Tuning a nanobody against a bacterial Na+/phosphate symporter

The target is a bacterial Na+/phosphate symporter, possibly just one domain of it: MSVLRELKTSLLDWEARVVLESLSREIQRLKDIAENSTDEDEAADAGNDCLEVVGLKERLETEAASVFGDQIKDFSRDEV

The starting nanobody, numbered sequentially along the chain: QVQLQESGGGLVQAGGSLRLSCKASGIIFDLYSMTWYRQAPGKERELVALILPSGATFTVDSVKGRFTISRDNVQNTVYLEMNNLKPEDTAVYYCNAKDSETKRRYWGQGTQVTVSS

A model of the two together, with the target as the first chain:
């Protein structure tokens, strides 16, 4: 029987940006599969996963904004 | 016995609206992700929208802003509200429920939506 466990860690500003950008790309990848897959199970599973990742990204954005300010939500990867 | 029954289809002119319903029995409805698919003549069945037990929804881009999926856990019913209908929305619309434990999918028999120009 598995028990839900949580990871606690700290992220610097740039690390949070990388994670948020990566989640955005994963959301788009899952959305494309949901839209275009001819495998009904794959399409539905991707849509489900997409919603879960959207929820994760929104939670992390809220936490990051509380620390770094709302501009973290608009941060561009190209600012490196 | 799991049973999904779609209703609300019909013939409508372009720009019109329909509301599809899918009533479920034989499942613990609150625990299921519910999905609407459609199949146009000569095409493969495609995902239209899905709704999680949490109420979170996903809707494909081709119908986003026009179609809304919702659920009523008291009535064990999932809905698809379709607005600004276009001829390309013509299809048989199917309701689907997925059992998270067994991974089995249950299908309704479908309801025809026909949008005339």
């Amino acid at each position: 029987m598995s028990v839900l466990r949580e990871l606690k860690t700290s992220l610097l500003d740039w690390e949070a940006r990388v994670v948020l950008e990566s989640l955005s790309r994963e959301i788009q990848r899952l959305k494309d599969i949901a839209e275009n897959s001819t495998d009904e199970d794959e399409a539905a599973d991707a849509g489900n996963d997409c919603l879960e990742v959207v929820g994760l990204k929104e939670r992390l954005e809220t936490e990051a904004a509380s620390v770094f300010g709302d501009q973290i939500k608009d941060f561009s990867r190209d600012e490196v | 016995q799991v049973q999904l029954q779609e209703s609300g289809g019909g013939l409508v002119q372009a720009g019109g609206s329909l509301r599809l319903s899918c009533k479920a029995s034989g499942i613990i409805f609150d625990l299921y992700s519910m999905t609407w698919y459609r199949q146009a003549p000569g095409k493969e069945r495609e995902l239209v929208a899905l709704i999680l037990p949490s109420g979170a929804t996903f809707t494909v881009d081709s119908v986003k802003g026009r179609f809304t999926i919702s659920r009523d856990n008291v009535q064990n019913t999932v809905y698809l509200e379709m607005n600004n209908l276009k001829p390309e929305d013509t299809a048989v619309y199917y309701c689907n429920a997925k059992d998270s434990e067994t991974k089995r999918r249950y299908w309704g028999q479908g309801t025809q939506v026909t949008v005339s120009s």

All structures and binding effects here come from computation, not experiment.

1. Is Ala56Tyr + Phe58Glu + Arg105Trp predicted to hurt binding? The first two sit in the nanobody's CDR2 loop and the third in CDR3. The starting design has no reliable placement on the target, so their contacts are unknown. Result: Yes, predicted binding suffers. The variant cannot be placed reliably either, leaving no contacts to explain the drop. The starting design remains the current lead.

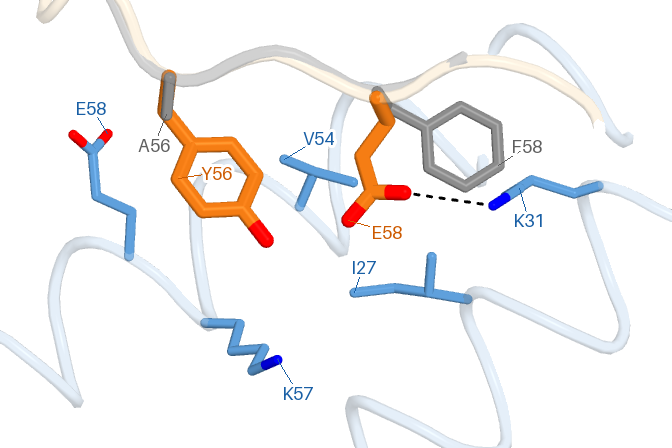
Phe58Glu and Ala56Tyr near target Ile27, Lys31, Val54, Lys57 and Glu58, with the old binder overlaid on the new pose (old side chains gray, new ones orange, target residues blue). Dashes in these pictures mark polar contacts in a single prediction; the text follows the consensus of the predictions, so the two can differ.

2. Is Lys98Arg + Arg104Lys + Arg105Lys a predicted upgrade? All three are CDR3 residues with no known contacts, and each keeps its positive charge. Result: Yes, it's a predicted upgrade, and becomes the current lead. A credible pose appears: Arg98 forms salt bridges with target Asp41 and Asp45 and rests against Ala44, while Lys105 also pairs with Asp41. Lys104 makes no lasting contact. Arginine's long reach and broad charged tip may suit this acidic patch, though no replacement is tested alone.

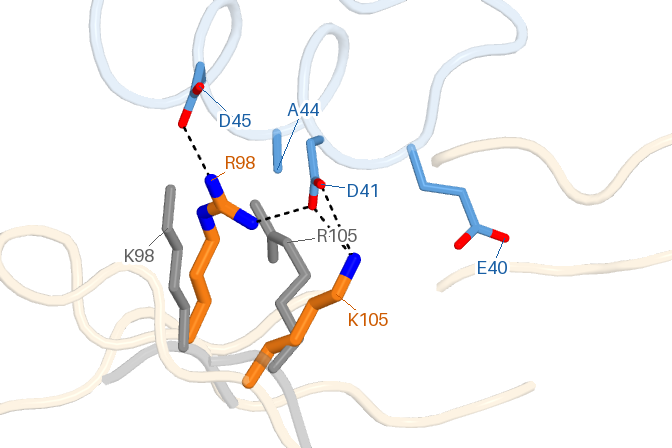
Lys98Arg and Arg105Lys beside target Glu40, Asp41, Ala44 and Asp45.

3. If the Ser100Arg variant were built, would it be expected to beat the current lead? Ser100, in CDR3, only grazes target Asn48. Result: Probably not; they're predicted to be about even, so Ser100 stays. Arg100 lies against target Asn48 and forms a salt bridge with Asp49, and binder Leu50 also meets Asn48. The contacts don't explain why this brings no gain.

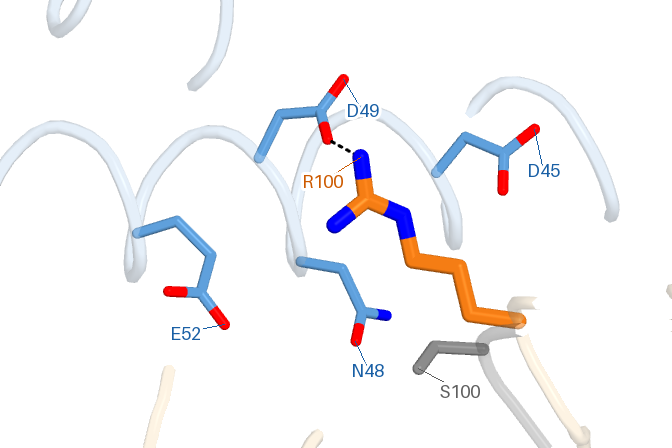
Ser100Arg with target Asp45, Asn48, Asp49 and Glu52.

4. Suppose Thr57Leu + Phe58Tyr + Ser100Phe were introduced. Is binding predicted to drop? In CDR2, Thr57 brushes target Leu51 and Val80, while Phe58 nestles among target Lys31, Ala34, Glu35, Cys50, Leu51 and Val80. Ser100 skims target Asn48. Result: Yes, it's predicted to drop sharply. The variant loses any dependable pose. Tyrosine's hydroxyl may fit poorly in the largely nonpolar site around Phe58, but either other replacement could contribute.

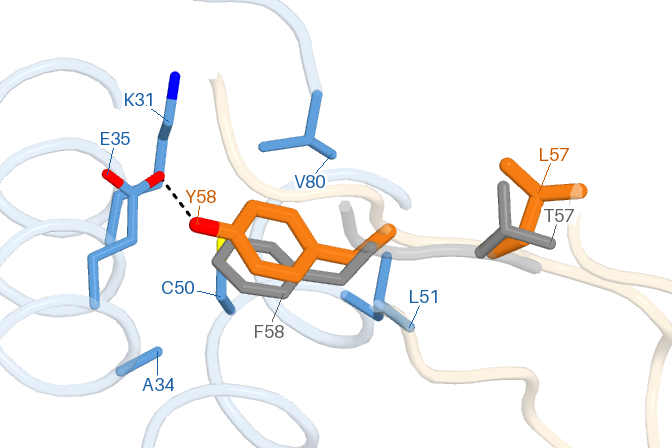
Phe58Tyr and Thr57Leu with target Lys31, Ala34, Glu35, Cys50, Leu51 and Val80.

5. By our best estimate, does Leu52Tyr + Thr57Tyr + Phe58Trp strengthen, weaken or preserve binding? Leu52, also in CDR2, leans on target Asn48 and Leu51. Thr57 sits at the edge of the interface, and Phe58 fills its pocket. Result: It weakens it greatly, by this estimate. No trustworthy pose remains, perhaps because the larger rings crowd a loop already close to the target.

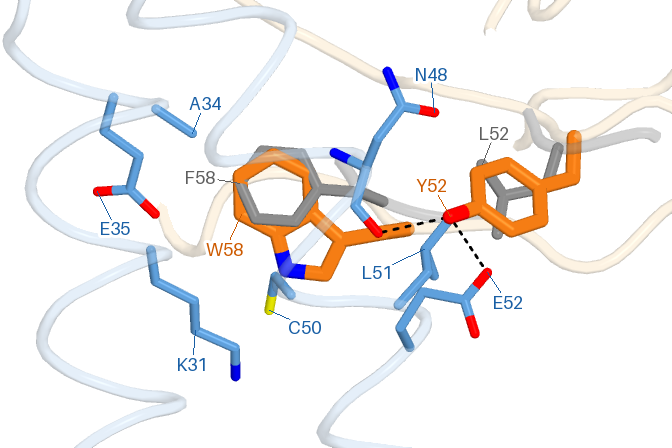
Phe58Trp and Leu52Tyr with target Lys31, Ala34, Glu35, Asn48, Cys50, Leu51 and Glu52.

6. Does Phe58Trp on its own hurt predicted binding? Phe58 occupies the pocket lined by target residues including Ala34, Cys50 and Leu51. Result: Yes, predicted binding suffers badly. This single replacement is enough to leave the pose uncertain. Tryptophan is aromatic and hydrophobic too, so the likely problem is the size and shape of its double ring.

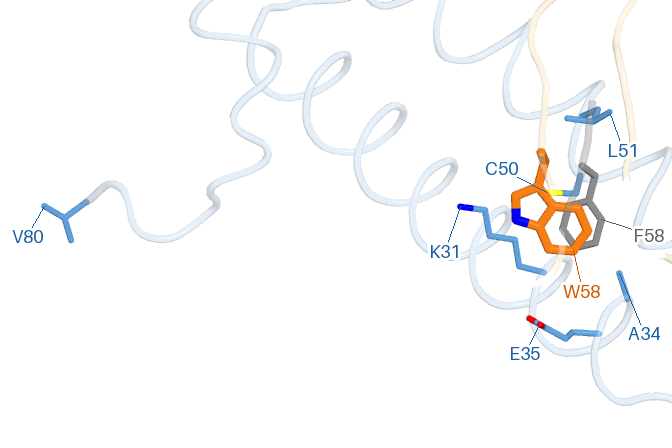
Phe58Trp among target Lys31, Ala34, Glu35, Cys50, Leu51 and Val80.

7. Is Thr35Val a predicted upgrade over the current lead? Binder Thr35, in CDR1, has no persistent contact with the target. Result: Yes, it's a predicted upgrade, and is carried forward. Val35 stays clear of the target too, but binder Arg45 now meets target Glu40, and binder Leu50 settles against target Ala44 and Gly47. Binder Lys103 loses a salt bridge to target Asp45. Exchanging a hydroxyl for a methyl keeps the shape while removing polarity, which may help indirectly by seating nearby side chains.

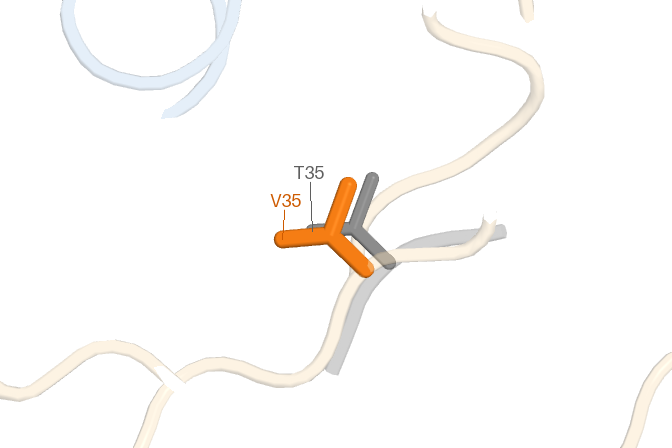
Thr35Val, with no target residue close enough to be drawn.

8. Would an Arg98Val + Lys105Arg variant be expected to outdo the current lead? Arg98 pairs with target Asp41 and Asp45 and touches Ala44, while Lys105 pairs with Asp41. Result: Probably not; it's predicted to fall far short. Val98 makes no stable contact, although Arg105 lies against target Asp41 and bridges to both aspartates. Charge supplied from position 105 apparently cannot stand in for the arginine at 98.

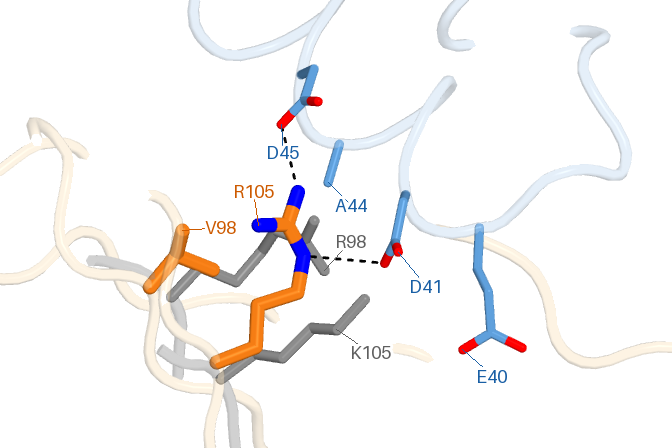
Lys105Arg and Arg98Val beside target Glu40, Asp41, Ala44 and Asp45.

9. With Pro53Ile + Arg98Lys in place, is binding predicted to drop? Pro53, in CDR2, does not consistently touch the target, while Arg98 engages target Asp41, Ala44 and Asp45. Result: Yes, it's predicted to drop steeply. The pose becomes unreliable, as it is in the starting design, which also has Lys98. That suggests positive charge alone is not enough here, though losing the rigid proline could also disturb CDR2.

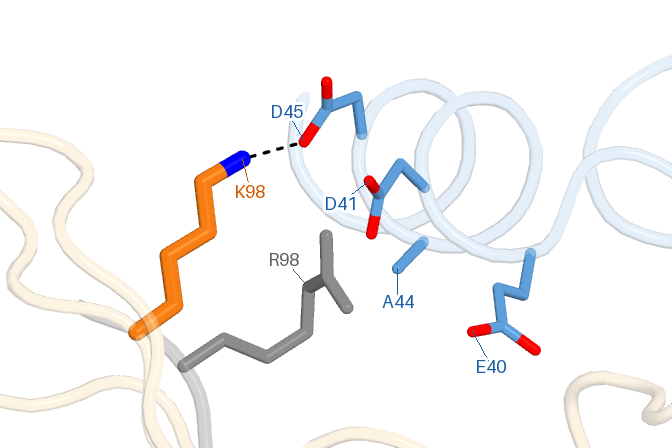
Arg98Lys beside target Glu40, Asp41, Ala44 and Asp45.

10. Is Leu52Tyr + Phe58Asp estimated to strengthen, weaken or preserve binding? Leu52 contacts target Asn48 and Leu51, and Phe58 now sits against target Lys31, Ala34, Cys50 and Leu51. Result: It weakens it severely, by this estimate. The model finds no convincing placement. Aspartate probably leaves the pocket underfilled and brings negative charge to an acidic target, and Tyr52 may add to the trouble.

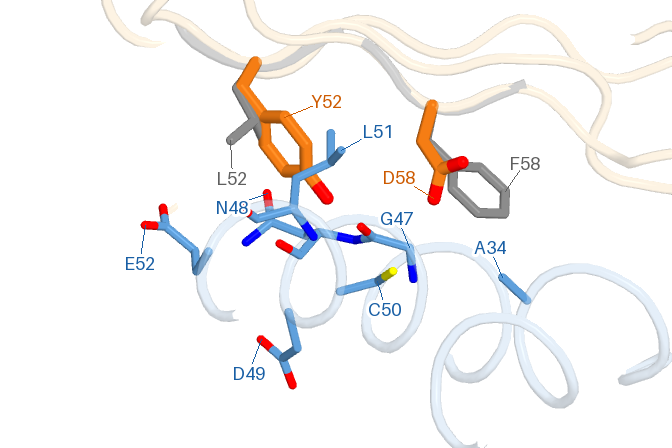
Phe58Asp and Leu52Tyr, overlaid on the earlier design's pose, with target Ala34, Gly47, Asn48, Asp49, Cys50, Leu51 and Glu52.

11. Is Leu52Val + Thr57Leu + Phe58Trp expected to hurt binding? Leu52 spans target Asn48 and Leu51, Thr57 brushes that same leucine, and Phe58 sits in its pocket. Result: Yes, predicted binding suffers heavily, although a pose survives. Trp58 touches target Ala34, Glu35, Gly47 and Leu51 but misses Lys31 and Cys50. Val52 reaches only target Leu51, which Leu57 merely grazes. Binder Arg98 moves closer against target Asp41, while binder Asp61 loses its salt bridge to target Lys31. Tryptophan again looks like a poor fit.

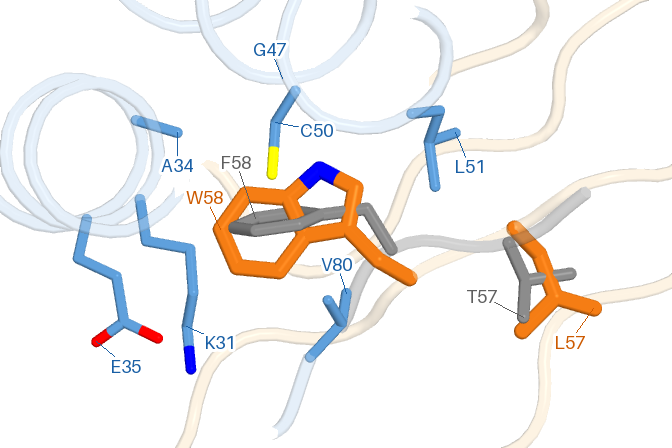
Phe58Trp and Thr57Leu with target Lys31, Ala34, Glu35, Gly47, Cys50, Leu51 and Val80.

12. Does Leu52Arg + Thr59Ser count as a predicted upgrade? Leu52 rests on target Asn48 and Leu51, and Thr59, in CDR2, skims target Glu35. Result: No, it's a sideways move in predicted binding, and neither replacement is kept. Arg52 hydrogen-bonds to target Asn48, lies along Leu51 and forms a salt bridge with Glu52. Ser59 brushes target Glu35 and Val80. Binder Arg98 presses on target Asp41 but lets go of Asp45, and binder Leu50 leaves target Gly47, so gains and losses may cancel.

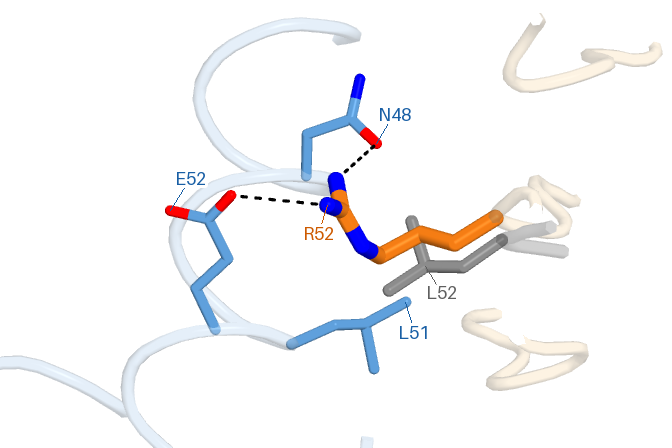
Leu52Arg with target Asn48, Leu51 and Glu52.

13. If built, would Ser33Gly be expected to beat the current lead? Ser33, in CDR1, hydrogen-bonds to target Asn48. Result: Probably not; they're predicted to be roughly level, so Ser33 stays. Glycine gives up the hydrogen bond, binder Leu50 loses target Ala44, and binder Arg98 settles against target Asp41. The bond seems dispensable, perhaps because water can satisfy the same polar groups.

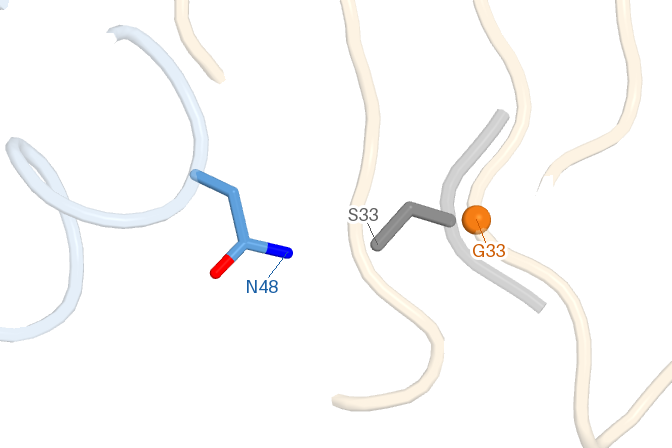
Ser33Gly beside target Asn48.

14. Assume Leu52Ile + Ala56Val were introduced. Does predicted binding fall? Leu52 touches target Asn48 and Leu51, while Ala56 only just reaches that leucine. Result: Yes, it's predicted to fall. Both new side chains sit against target Leu51, but position 52 loses Asn48, as it does with valine. Side chains that branch near the backbone may suit this spot poorly, though Val56 could share the blame.

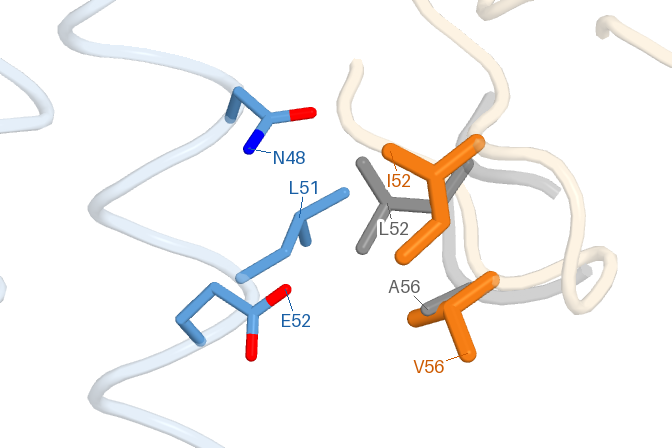
Leu52Ile and Ala56Val with target Asn48, Leu51 and Glu52.

15. What is the best estimate for Leu50Val + Leu52Trp + Thr57Leu: stronger, weaker or unchanged binding? Leu50, in CDR2, lies on a target helix at Ala44, Gly47 and Asn48. Leu52 covers target Asn48 and Leu51, and Thr57 brushes the latter. Result: Much weaker, by this estimate, with no dependable pose. Alanine and glycine leave a shallow surface that valine may be too short to reach, and Trp52 may crowd its neighbors.

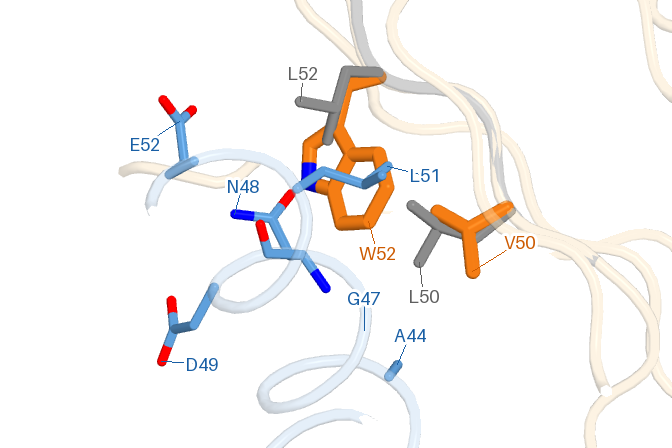
Leu52Trp and Leu50Val, overlaid on the earlier design's pose, with target Ala44, Gly47, Asn48, Asp49, Leu51 and Glu52.

16. Would Leu50Ser + Leu52Val + Thr57Leu harm predicted binding? Together the two leucines cover target Ala44, Gly47, Asn48 and Leu51, with Thr57 at the margin. Result: Yes, predicted binding suffers greatly. The nanobody again cannot be placed with confidence. Shortening both leucines plausibly strips away nonpolar contact, although Thr57Leu appears only in variants that fare badly and cannot be cleared.

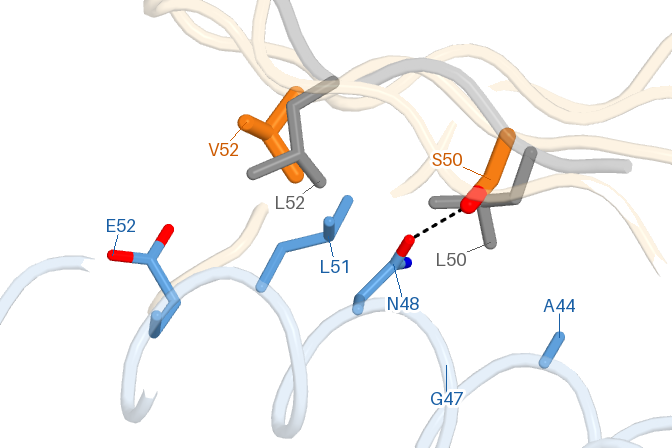
Leu50Ser and Leu52Val with target Ala44, Gly47, Asn48, Leu51 and Glu52.

17. Is Leu52His + Ser100Arg a predicted upgrade over the current lead? Leu52 contacts target Asn48 and Leu51, while Ser100 now has no regular partner. Result: Yes, it's a predicted upgrade, and both replacements are kept. His52 rests against target Glu52 and hydrogen-bonds to it. Arg100 lies on target Asn48 and forms salt bridges with Asp49 and Glu52. Binder Ala56 and Phe58 gain contact with target Leu51 and Val80 respectively, while Arg98 loses target Asp45. Ser100Arg alone makes little difference in an earlier lead, so the pair may cooperate around the target's Glu52, but the credit cannot be divided.

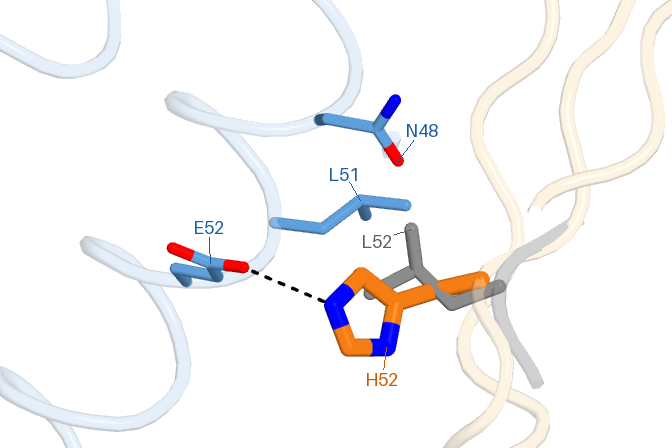
Leu52His with target Asn48, Leu51 and Glu52.

The best design overall carries Thr35Val + Leu52His + Lys98Arg + Ser100Arg + Arg104Lys + Arg105Lys. It is predicted to bind far better than the start, with moderate confidence in the modelled interface.

Its sequence is: QVQLQESGGGLVQAGGSLRLSCKASGIIFDLYSMVWYRQAPGKERELVALIHPSGATFTVDSVKGRFTISRDNVQNTVYLEMNNLKPEDTAVYYCNARDRETKKKYWGQGTQVTVSS

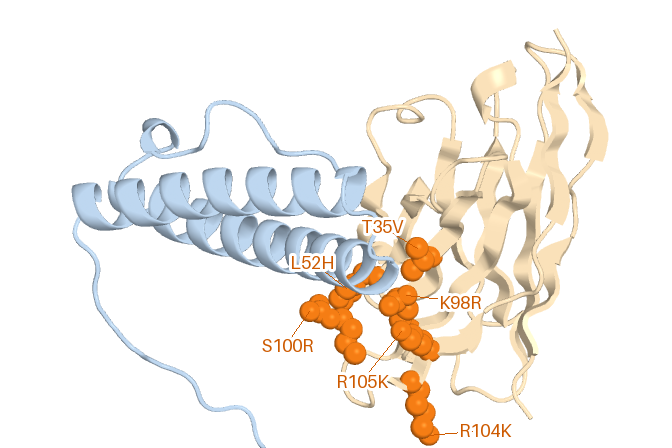
The final complex, with the target pale blue, the binder pale orange and side chains that differ from the start as orange spheres.

So what does this target want? The predictions favor a snug nonpolar patch from CDR2: Phe58 in the pocket around target Ala34, Cys50 and Leu51, and Leu50 over target Ala44 and Gly47. From CDR3 they favor positive charge facing the acidic helix, with Arg98 and Lys105 at target Asp41. They also favor Arg100 at target Asp49 and Glu52, when accompanied by a hydrogen-bonding His52. Away from the target, binder position 35 prefers valine to threonine.

The modelled interface also draws on unchanged framework residues. Binder Tyr37, Arg45 and Trp107 gather around target Glu40, binder Leu47 covers target Ala43 and Ala44, and binder Asp61 pairs with target Lys31.

The clearest thing to avoid is tryptophan at binder position 58. On weaker evidence from combined replacements, the predictions also disfavor tyrosine or acidic residues at 58, giving up Arg98, shortening Leu50, replacing Thr57 with something bulkier, and putting valine, isoleucine or a large aromatic at 52.